# Shaping a nanobody against toxin RelG

The target is toxin RelG.

Target sequence: MTYAVKIASKAQKELKKVSSPYQKKIVNAIKELAVNPMPIGVKKLKGQINQYRIRVADYRVIYEVHGAEMIILVIKVGHRQSVYQR

Starting nanobody: EVQLVESGGGLVQPGGSLRLSCAASGFTLSNNVSIGWVRRAPGKGEELVAYIYAPFSLTDYADSVKGRFTISADISKNTAYLQMNSLRVEDTAVYYCAKSDGLGNYEFDHWGQGTLVTVSS

The two are predicted to dock like this:
């Protein structure tokens, strides 16, 4: 059973700014969410319903899990020091 | 309306090359979609031979074609390609371009009509 994984426009732009070796690692980690939306090390974010974070090196990926629609929406990608900014 | 139109098939000798095209309409390859090339040979099942998520050029290949086939996409032309090199008789099949919703999704929801590739000495 597979989720449809989508990367929001803003997150795509953020991800394209990441250097090539780490960009590939992040995209692969996002791809794996299609099969396992709650990988080892995932953190559920407080104050937001259905928002989760995974780590890839010094980067963080924030995503929503929409179980009824079987959709994972990646909403933010950034360096750990700045990813939680608006 | 989502449409996929394959082209570039034909007859080629073993060791030859062909380039298949998949022209997409009704969606853009820059969006959250994946493209696959799936082949069907007479008396055999379907085989996904190549996959691409175009926004980040993330690709995957069947072991049977690794090193010989290359999938690519030209966002500006909204077209995906399959470069097939070092062709073998066992590559003979109808090749279908197919689309799925999202990254890492191999459950294709739209298919082209297919293009025939015949590899024969």
């Amino acid at each position: 059973m597979t989720y449809a994984v989508k990367i929001a426009s803003k997150a795509q732009k953020e991800l394209k700014k990441v250097s090539s070796p780490y960009q590939k690692k992040i995209v692969n980690a996002i791809k794996e969410l299609a099969v396992n939306p709650m990988p080892i090390g995932v953190k559920k974010l407080k104050g937001q319903i259905n928002q989760y974070r995974i780590r890839v090196a010094d980067y963080r990926v924030i995503y929503e899990v929409h179980g009824a629609e079987m959709i994972i929406l990646v909403i933010k990608v950034g360096h750990r020091q700045s990813v939680y900014q608006r | 309306e989502v449409q996929l139109v394959e082209s570039g098939g034909g007859l080629v000798q073993p060791g030859g090359s062909l380039r298949l095209s998949c022209a997409a309409s009704g969606f853009t390859l820059s969006n959250n979609v994946s493209i696959g090339w799936v082949r069907r040979a007479p008396g055999k099942g379907e085989e996904l031979v190549a996959y691409i998520y175009a926004p980040f050029s993330l690709t995957d290949y069947a072991d049977s074609v690794k090193g010989r086939f290359t999938i690519s996409a030209d966002i500006s032309k909204n077209t995906a390609y399959l470069q097939m090199n070092s062709l073998r008789v066992e590559d003979t099949a109808v090749y279908y371009c197919a689309k799925s919703d999202g990254l890492g999704n191999y459950e294709f929801d739209h298919w082209g009509q297919g293009t025939l590739v015949t590899v024969s000495s």

Every structure and binding effect described here is predicted by computation, and none has been measured at the bench.

## CDR2 and the target's helices

Q: What happens when the nanobody's Phe56 (numbered sequentially along the chain) changes to Thr? Its ring rests against RelG's Gln12, Leu15, Lys16, Gln23 and Val27.

A: Predicted affinity falls sharply, and no reliable bound arrangement emerges. Threonine is probably too small and polar to cover this helical patch. The starting design remains the template, the best design so far, on which each round builds.

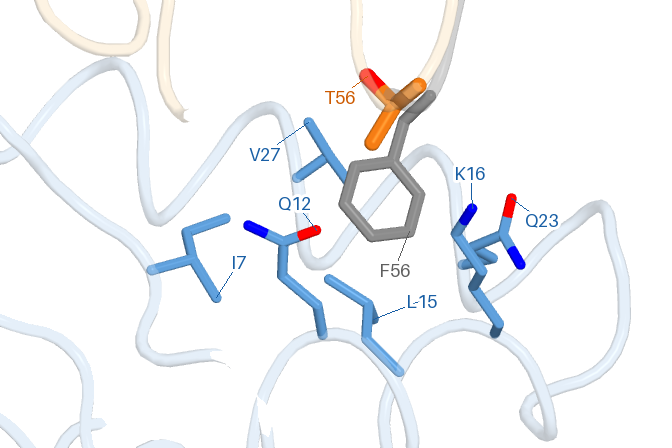
Phe56 to Thr on the template's pose near RelG's Leu15 and Val27, with the old side chain gray, the new one orange and target residues blue. The close-ups each come from a single predicted structure, whose polar contacts are dashed; the discussion ignores those that don't recur across predictions.

## CDR3 and the target's lysines

Q: How does the binder fare with Asp101 to Lys and Tyr106 to Glu? Asp101 forms a salt bridge with RelG's Lys6, while Tyr106 lies against its Lys31 and hydrogen-bonds to it.

A: It ranks lower. Neither new residue keeps a steady contact, and the binder's Leu103 loses RelG's Ile30. Placing a positive charge near a target lysine may hurt, though either replacement could be responsible.

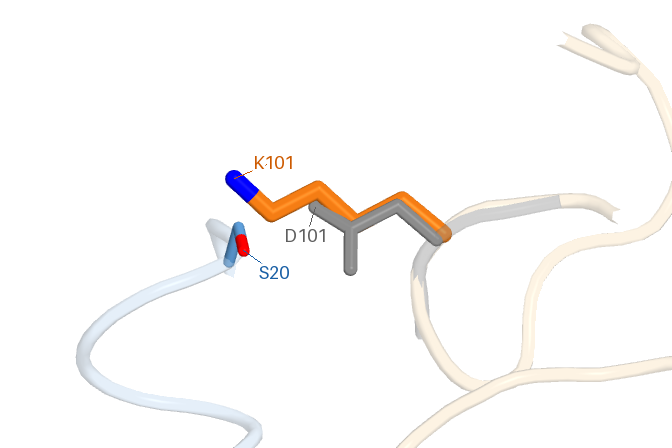
Asp101 to Lys, with the old binder laid onto the new pose and RelG's Ser20 drawn.

## Across CDR1 and CDR2

Q: What about Pro55 to Trp, where the binder's proline only grazes RelG's Gln12 and Lys16?

A: This is a much poorer predicted binder. Tryptophan settles against both residues, but Phe56 loses RelG's Lys16, and the binder's Asp101 salt bridge and Tyr106 hydrogen bond disappear. The added bulk, or the loss of proline's rigidity, may shift how the nanobody sits.

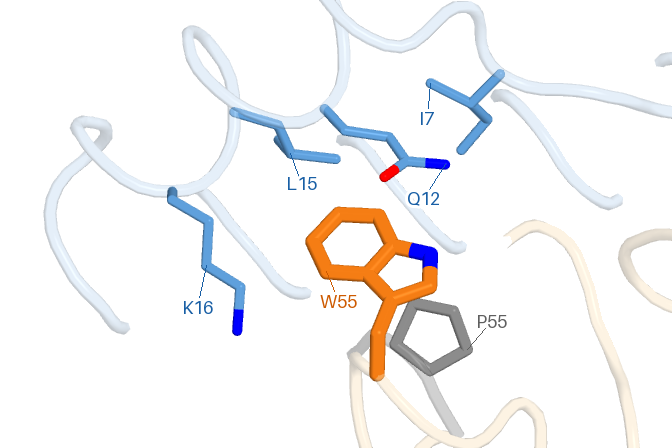
Pro55 to Trp beside RelG's Gln12 and Lys16.

Q: What follows from Asn32 to Gln together with Tyr53 to Gln? Asn32 touches RelG's Lys6 and Ile7 and hydrogen-bonds to the Ile7 backbone. Tyr53 brushes the target's Ile7 and Gln12.

A: The design ranks far lower and cannot be placed confidently on RelG. A longer amide at 32 could miss the backbone bond, and losing the ring at 53 could matter too.

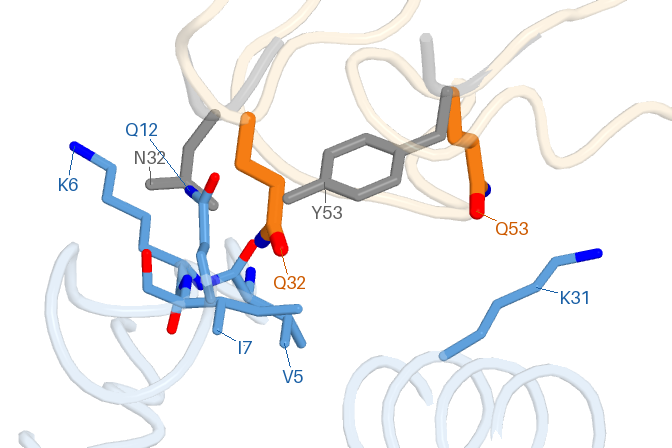
Asn32 to Gln and Tyr53 to Gln on the template's pose, near RelG's Lys6, Ile7 and Gln12.

Q: The binder's Leu58 leans on RelG's Val27 and Lys31. What does Leu58 to Thr do?

A: Predicted affinity rises, and this design becomes the template. Threonine keeps the Val27 contact and gives up Lys31. The contacts alone do not explain the gain, although a smaller, more polar side chain may be a more comfortable neighbor for that lysine.

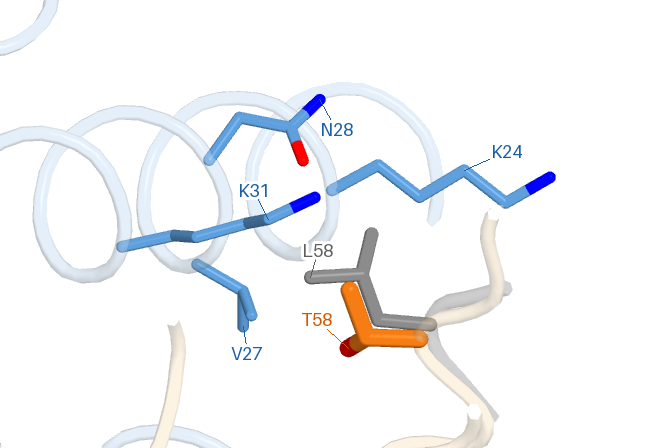
Leu58 to Thr beside RelG's Val27, Asn28 and Lys31.

Q: With Thr58 in place, how does Phe56 to Arg play out? The ring still spans RelG's Gln12, Leu15, Lys16, Gln23 and Val27.

A: Predicted affinity falls steeply, leaving no convincing complex. Arginine has reach, but its charge probably suits neither the target's nonpolar Leu15 and Val27 nor its positive Lys16.

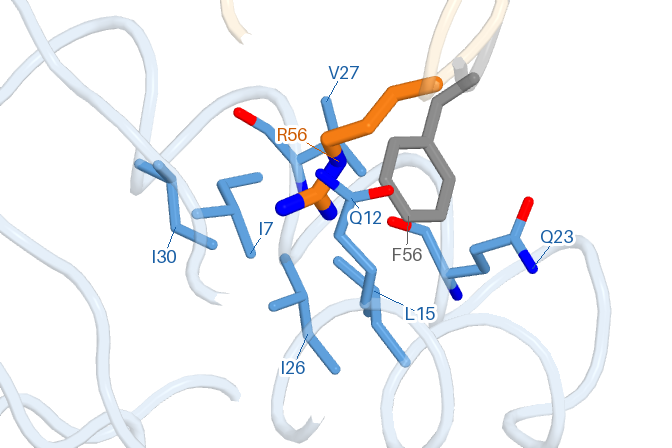
Phe56 to Arg on the template's pose, among RelG's Leu15, Gln23 and Val27.

## CDR3 and the target's first strand

Q: What is the effect of Leu103 to Tyr? This binder leucine makes a backbone-to-backbone hydrogen bond with RelG's Val5 and nestles against its Ile30 and Lys31.

A: The result is a far poorer predicted binder with no dependable placement. The space between strand and helix may not accept a long, rigid ring tipped with a hydroxyl.

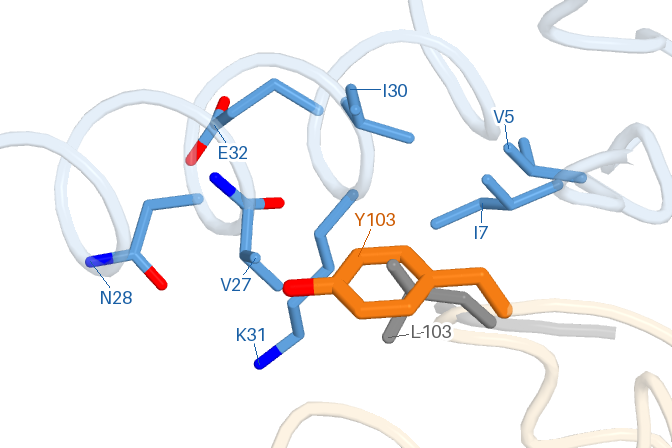
Leu103 to Tyr on the template's pose, near RelG's Val5, Ile30 and Lys31.

Q: And Leu103 to Lys combined with Asn105 to Asp? The leucine meets RelG's Val5, Ile30 and Lys31, while the asparagine only skims its Thr2, Tyr3 and Ala4.

A: This pair ranks much lower, and its binding geometry is uncertain. Lysine would bring positive charge into a nonpolar contact beside the target's Lys31, but the round cannot separate that from the aspartate's effect.

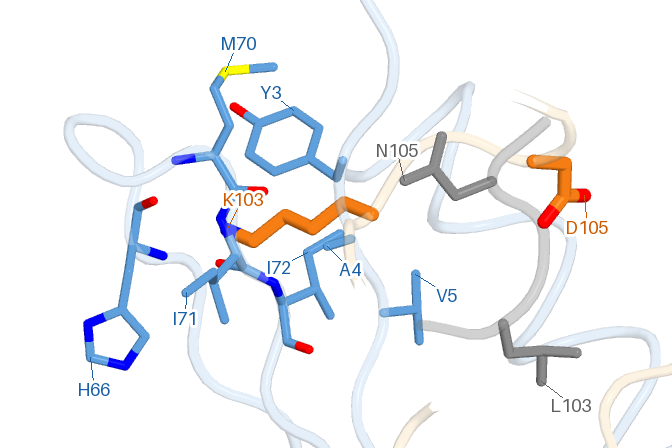
Leu103 to Lys and Asn105 to Asp on the template's pose, with RelG's Tyr3, Ala4 and Val5.

Q: What does Asn105 to Tyr do alone, given the asparagine's faint contact with RelG's Thr2, Tyr3 and Ala4?

A: Predicted affinity falls a long way, and there is no trustworthy complex to inspect. Such light contacts do not explain the loss. Perhaps the ring lacks room, or asparagine helps shape CDR3.

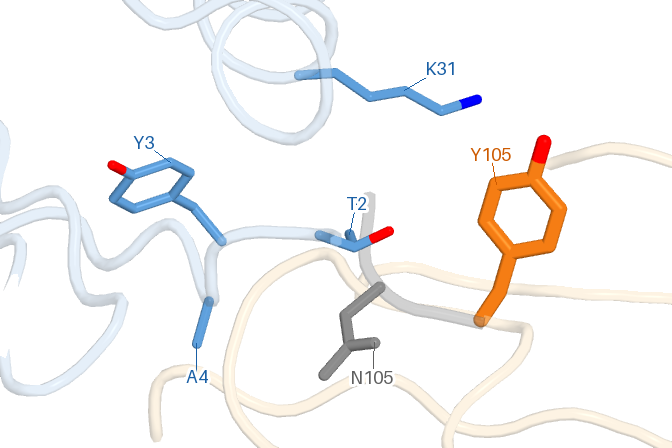
Asn105 to Tyr on the template's pose, near RelG's Thr2, Tyr3 and Ala4.

## Around the target's Ile7 and Val27

Q: The binder's Tyr53 lightly touches RelG's Ile7 and Gln12. How does Tyr53 to Trp compare?

A: It ranks far lower than the template, without a well-defined binding mode. Being aromatic is apparently not enough here, and the wider ring may crowd neighboring loops.

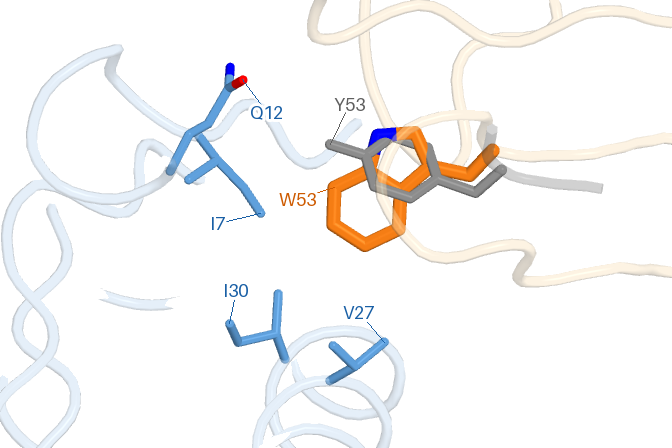
Tyr53 to Trp with RelG's Ile7, Gln12 and Val27.

Q: What comes of Thr58 to Leu alongside Leu103 to Phe? Thr58 touches RelG's Val27, and Leu103 bonds to its Val5 backbone while resting on its Ile30 and Lys31.

A: The combination is a much poorer predicted binder. Leu58 still meets Val27. Phe103 keeps the backbone bond and presses on the target's Val5 and Lys31, but no longer Ile30. Elsewhere, Phe56 loses RelG's Gln23 and the binder's Tyr106 loses its hydrogen bond. Undoing the favorable threonine probably contributes, and the ring at 103 may add strain.

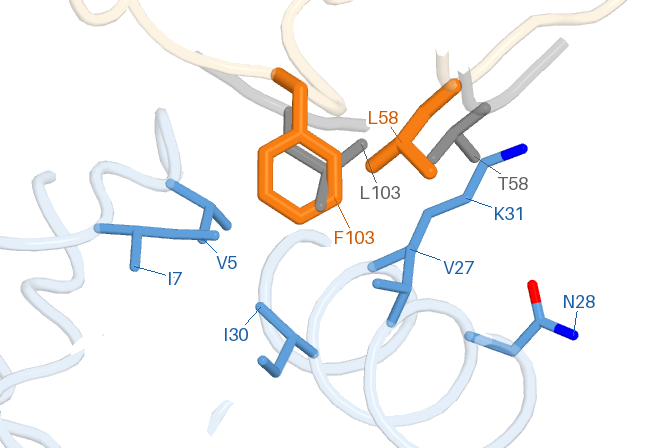
Thr58 to Leu and Leu103 to Phe with RelG's Val5, Val27 and Lys31.

Q: Where does Phe56 to Leu land? The phenylalanine covers RelG's Gln12, Leu15, Lys16, Gln23 and Val27.

A: It ranks lower, though the drop is less severe than with threonine or arginine. Leucine holds the target's Gln12, Leu15 and Lys16 but misses Gln23 and Val27. On the binder, Leu103 picks up RelG's Val27 as Thr58 loses it, and Tyr106's hydrogen bond goes. Leucine seems to offer suitable nonpolar chemistry without the ring's breadth.

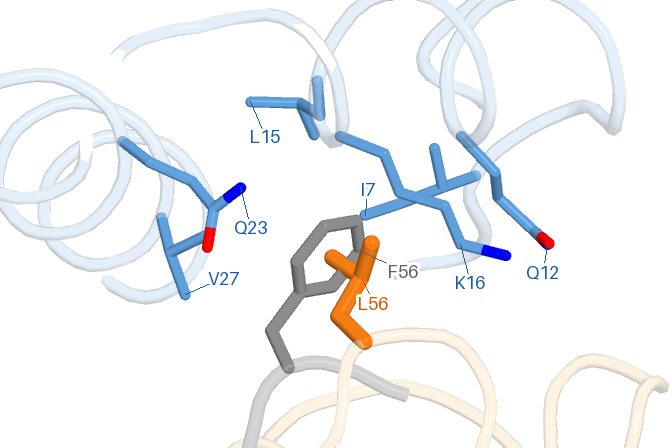
Phe56 to Leu among RelG's Gln12, Leu15, Lys16, Gln23 and Val27.

## The loops facing strand and helix

Q: What happens with Asn32 to Tyr and Tyr106 to Glu? Asn32 touches RelG's Lys6 and bonds to its Ile7 backbone, while Tyr106 hydrogen-bonds to its Lys31.

A: Predicted affinity falls heavily, and no clear docking arrangement remains. Tyrosine probably cannot reproduce asparagine's close backbone bond. Glu106 might be expected to attract the target's lysine, yet both pairs containing it have lost ground, with its own share unknown.

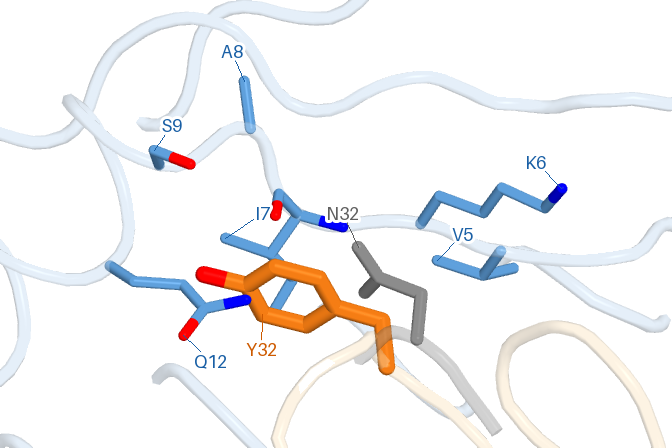
Asn32 to Tyr on the template's pose, beside RelG's Lys6 and Ile7.

Q: How about Asn31 to Asp with Leu103 to Ile? The binder's Asn31 has no lasting target contact, and Leu103 engages RelG's Val5 backbone, Ile30 and Lys31.

A: This is a better predicted binder, and both replacements join the template. Asp31 also makes no steady contact. Ile103 keeps the backbone bond and RelG's Lys31, trading packing against Ile30 for Val5. The binder's Tyr51 now reaches the target's Lys31, and Asn105 settles on its Thr2.

Isoleucine branches close to the backbone and favors extended shapes, which may suit pairing with a strand. Aspartate could help through longer-range attraction to this lysine-rich target, so neither earns the credit alone.

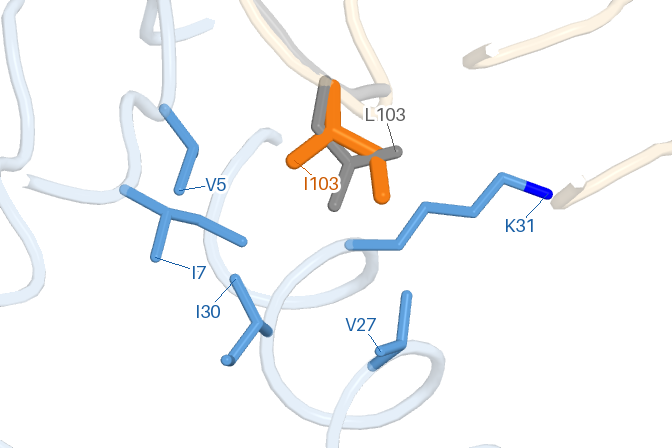
Leu103 to Ile with RelG's Val5, Ile30 and Lys31.

Q: What do Asn32 to Pro and Tyr106 to Trp bring? Asn32 lies against RelG's Lys6 and Ile7, bonding to the latter's backbone, and Tyr106 bonds to the target's Lys31.

A: The design ranks much lower and has no credible bound position. Proline lacks the side-chain amide and tryptophan lacks the hydroxyl, so both hydrogen bonds are plausibly lost.

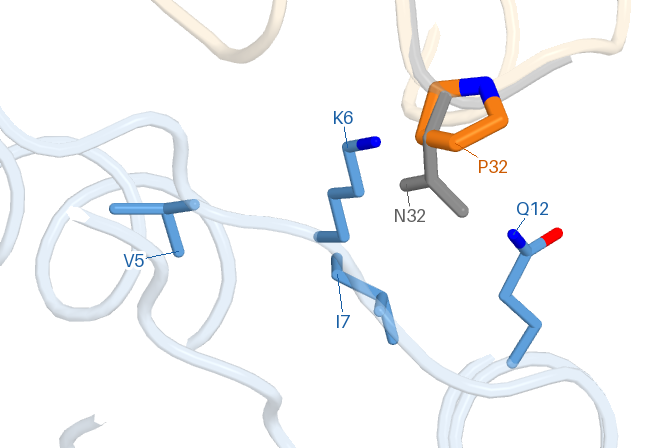
Asn32 to Pro on the template's pose, near RelG's Lys6 and Ile7.

Q: In this template, the binder's Tyr53 rests against RelG's Ile7. What does Tyr53 to Leu change?

A: Predicted affinity falls greatly, and the modelled complex is too uncertain to read. Since tryptophan also fares badly, as does the pair containing glutamine, tyrosine's particular shape or hydroxyl may matter more than nonpolar bulk.

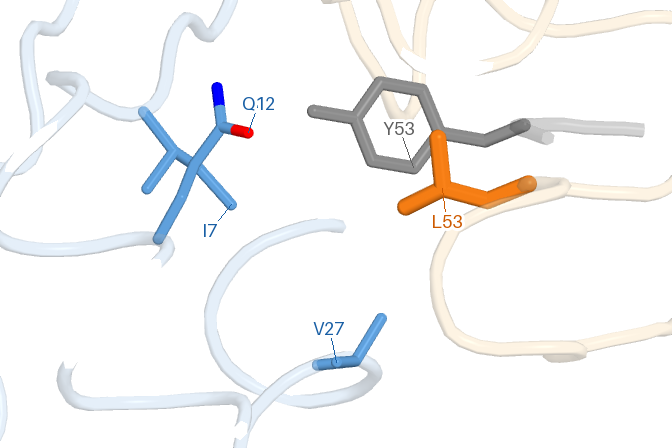
Tyr53 to Leu with RelG's Ile7, Gln12 and Val27.

## The whole interface

The best design carries Asn31 to Asp, Leu58 to Thr and Leu103 to Ile. It ranks higher than the start, and its interface is predicted with moderate confidence.

Final nanobody: EVQLVESGGGLVQPGGSLRLSCAASGFTLSDNVSIGWVRRAPGKGEELVAYIYAPFSTTDYADSVKGRFTISADISKNTAYLQMNSLRVEDTAVYYCAKSDGIGNYEFDHWGQGTLVTVSS

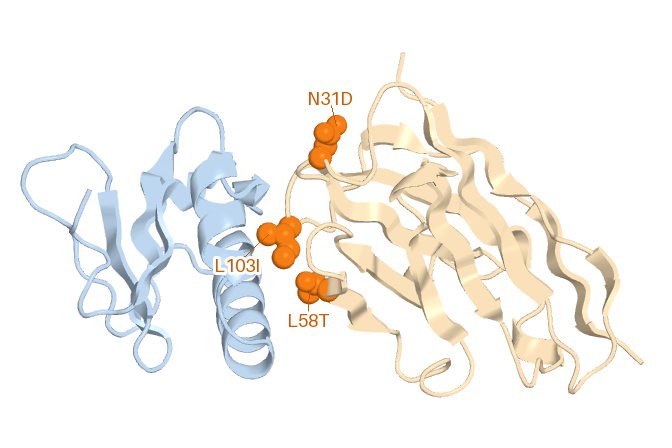
The final complex, with RelG pale blue, the nanobody pale orange and side chains that differ from the start as orange spheres.

The predictions favor a binder that holds both RelG's first strand and its helical face. Against the helices, that means a broad nonpolar ring at binder position 56 and a compact threonine at 58. Along the strand, they favor a branched aliphatic residue at 103, bonded to the target's Val5 backbone, together with Tyr53 and Asn105.

The binder's Asn32 and Tyr106 supply hydrogen bonds that look worth keeping, although both are only ever replaced in pairs. In the final model, RelG's Lys31 is a hub, meeting the binder's Tyr51, Ile103 and Tyr106 and forming a salt bridge with its Asp60.

The predictions argue against shrinking the ring at 56 or replacing it with a positive charge, and against adding aromatic bulk at 53, 55, 103 or 105. On the weaker evidence of paired replacements, they also disfavor lysine at 101 or 103, close to the target's own lysines.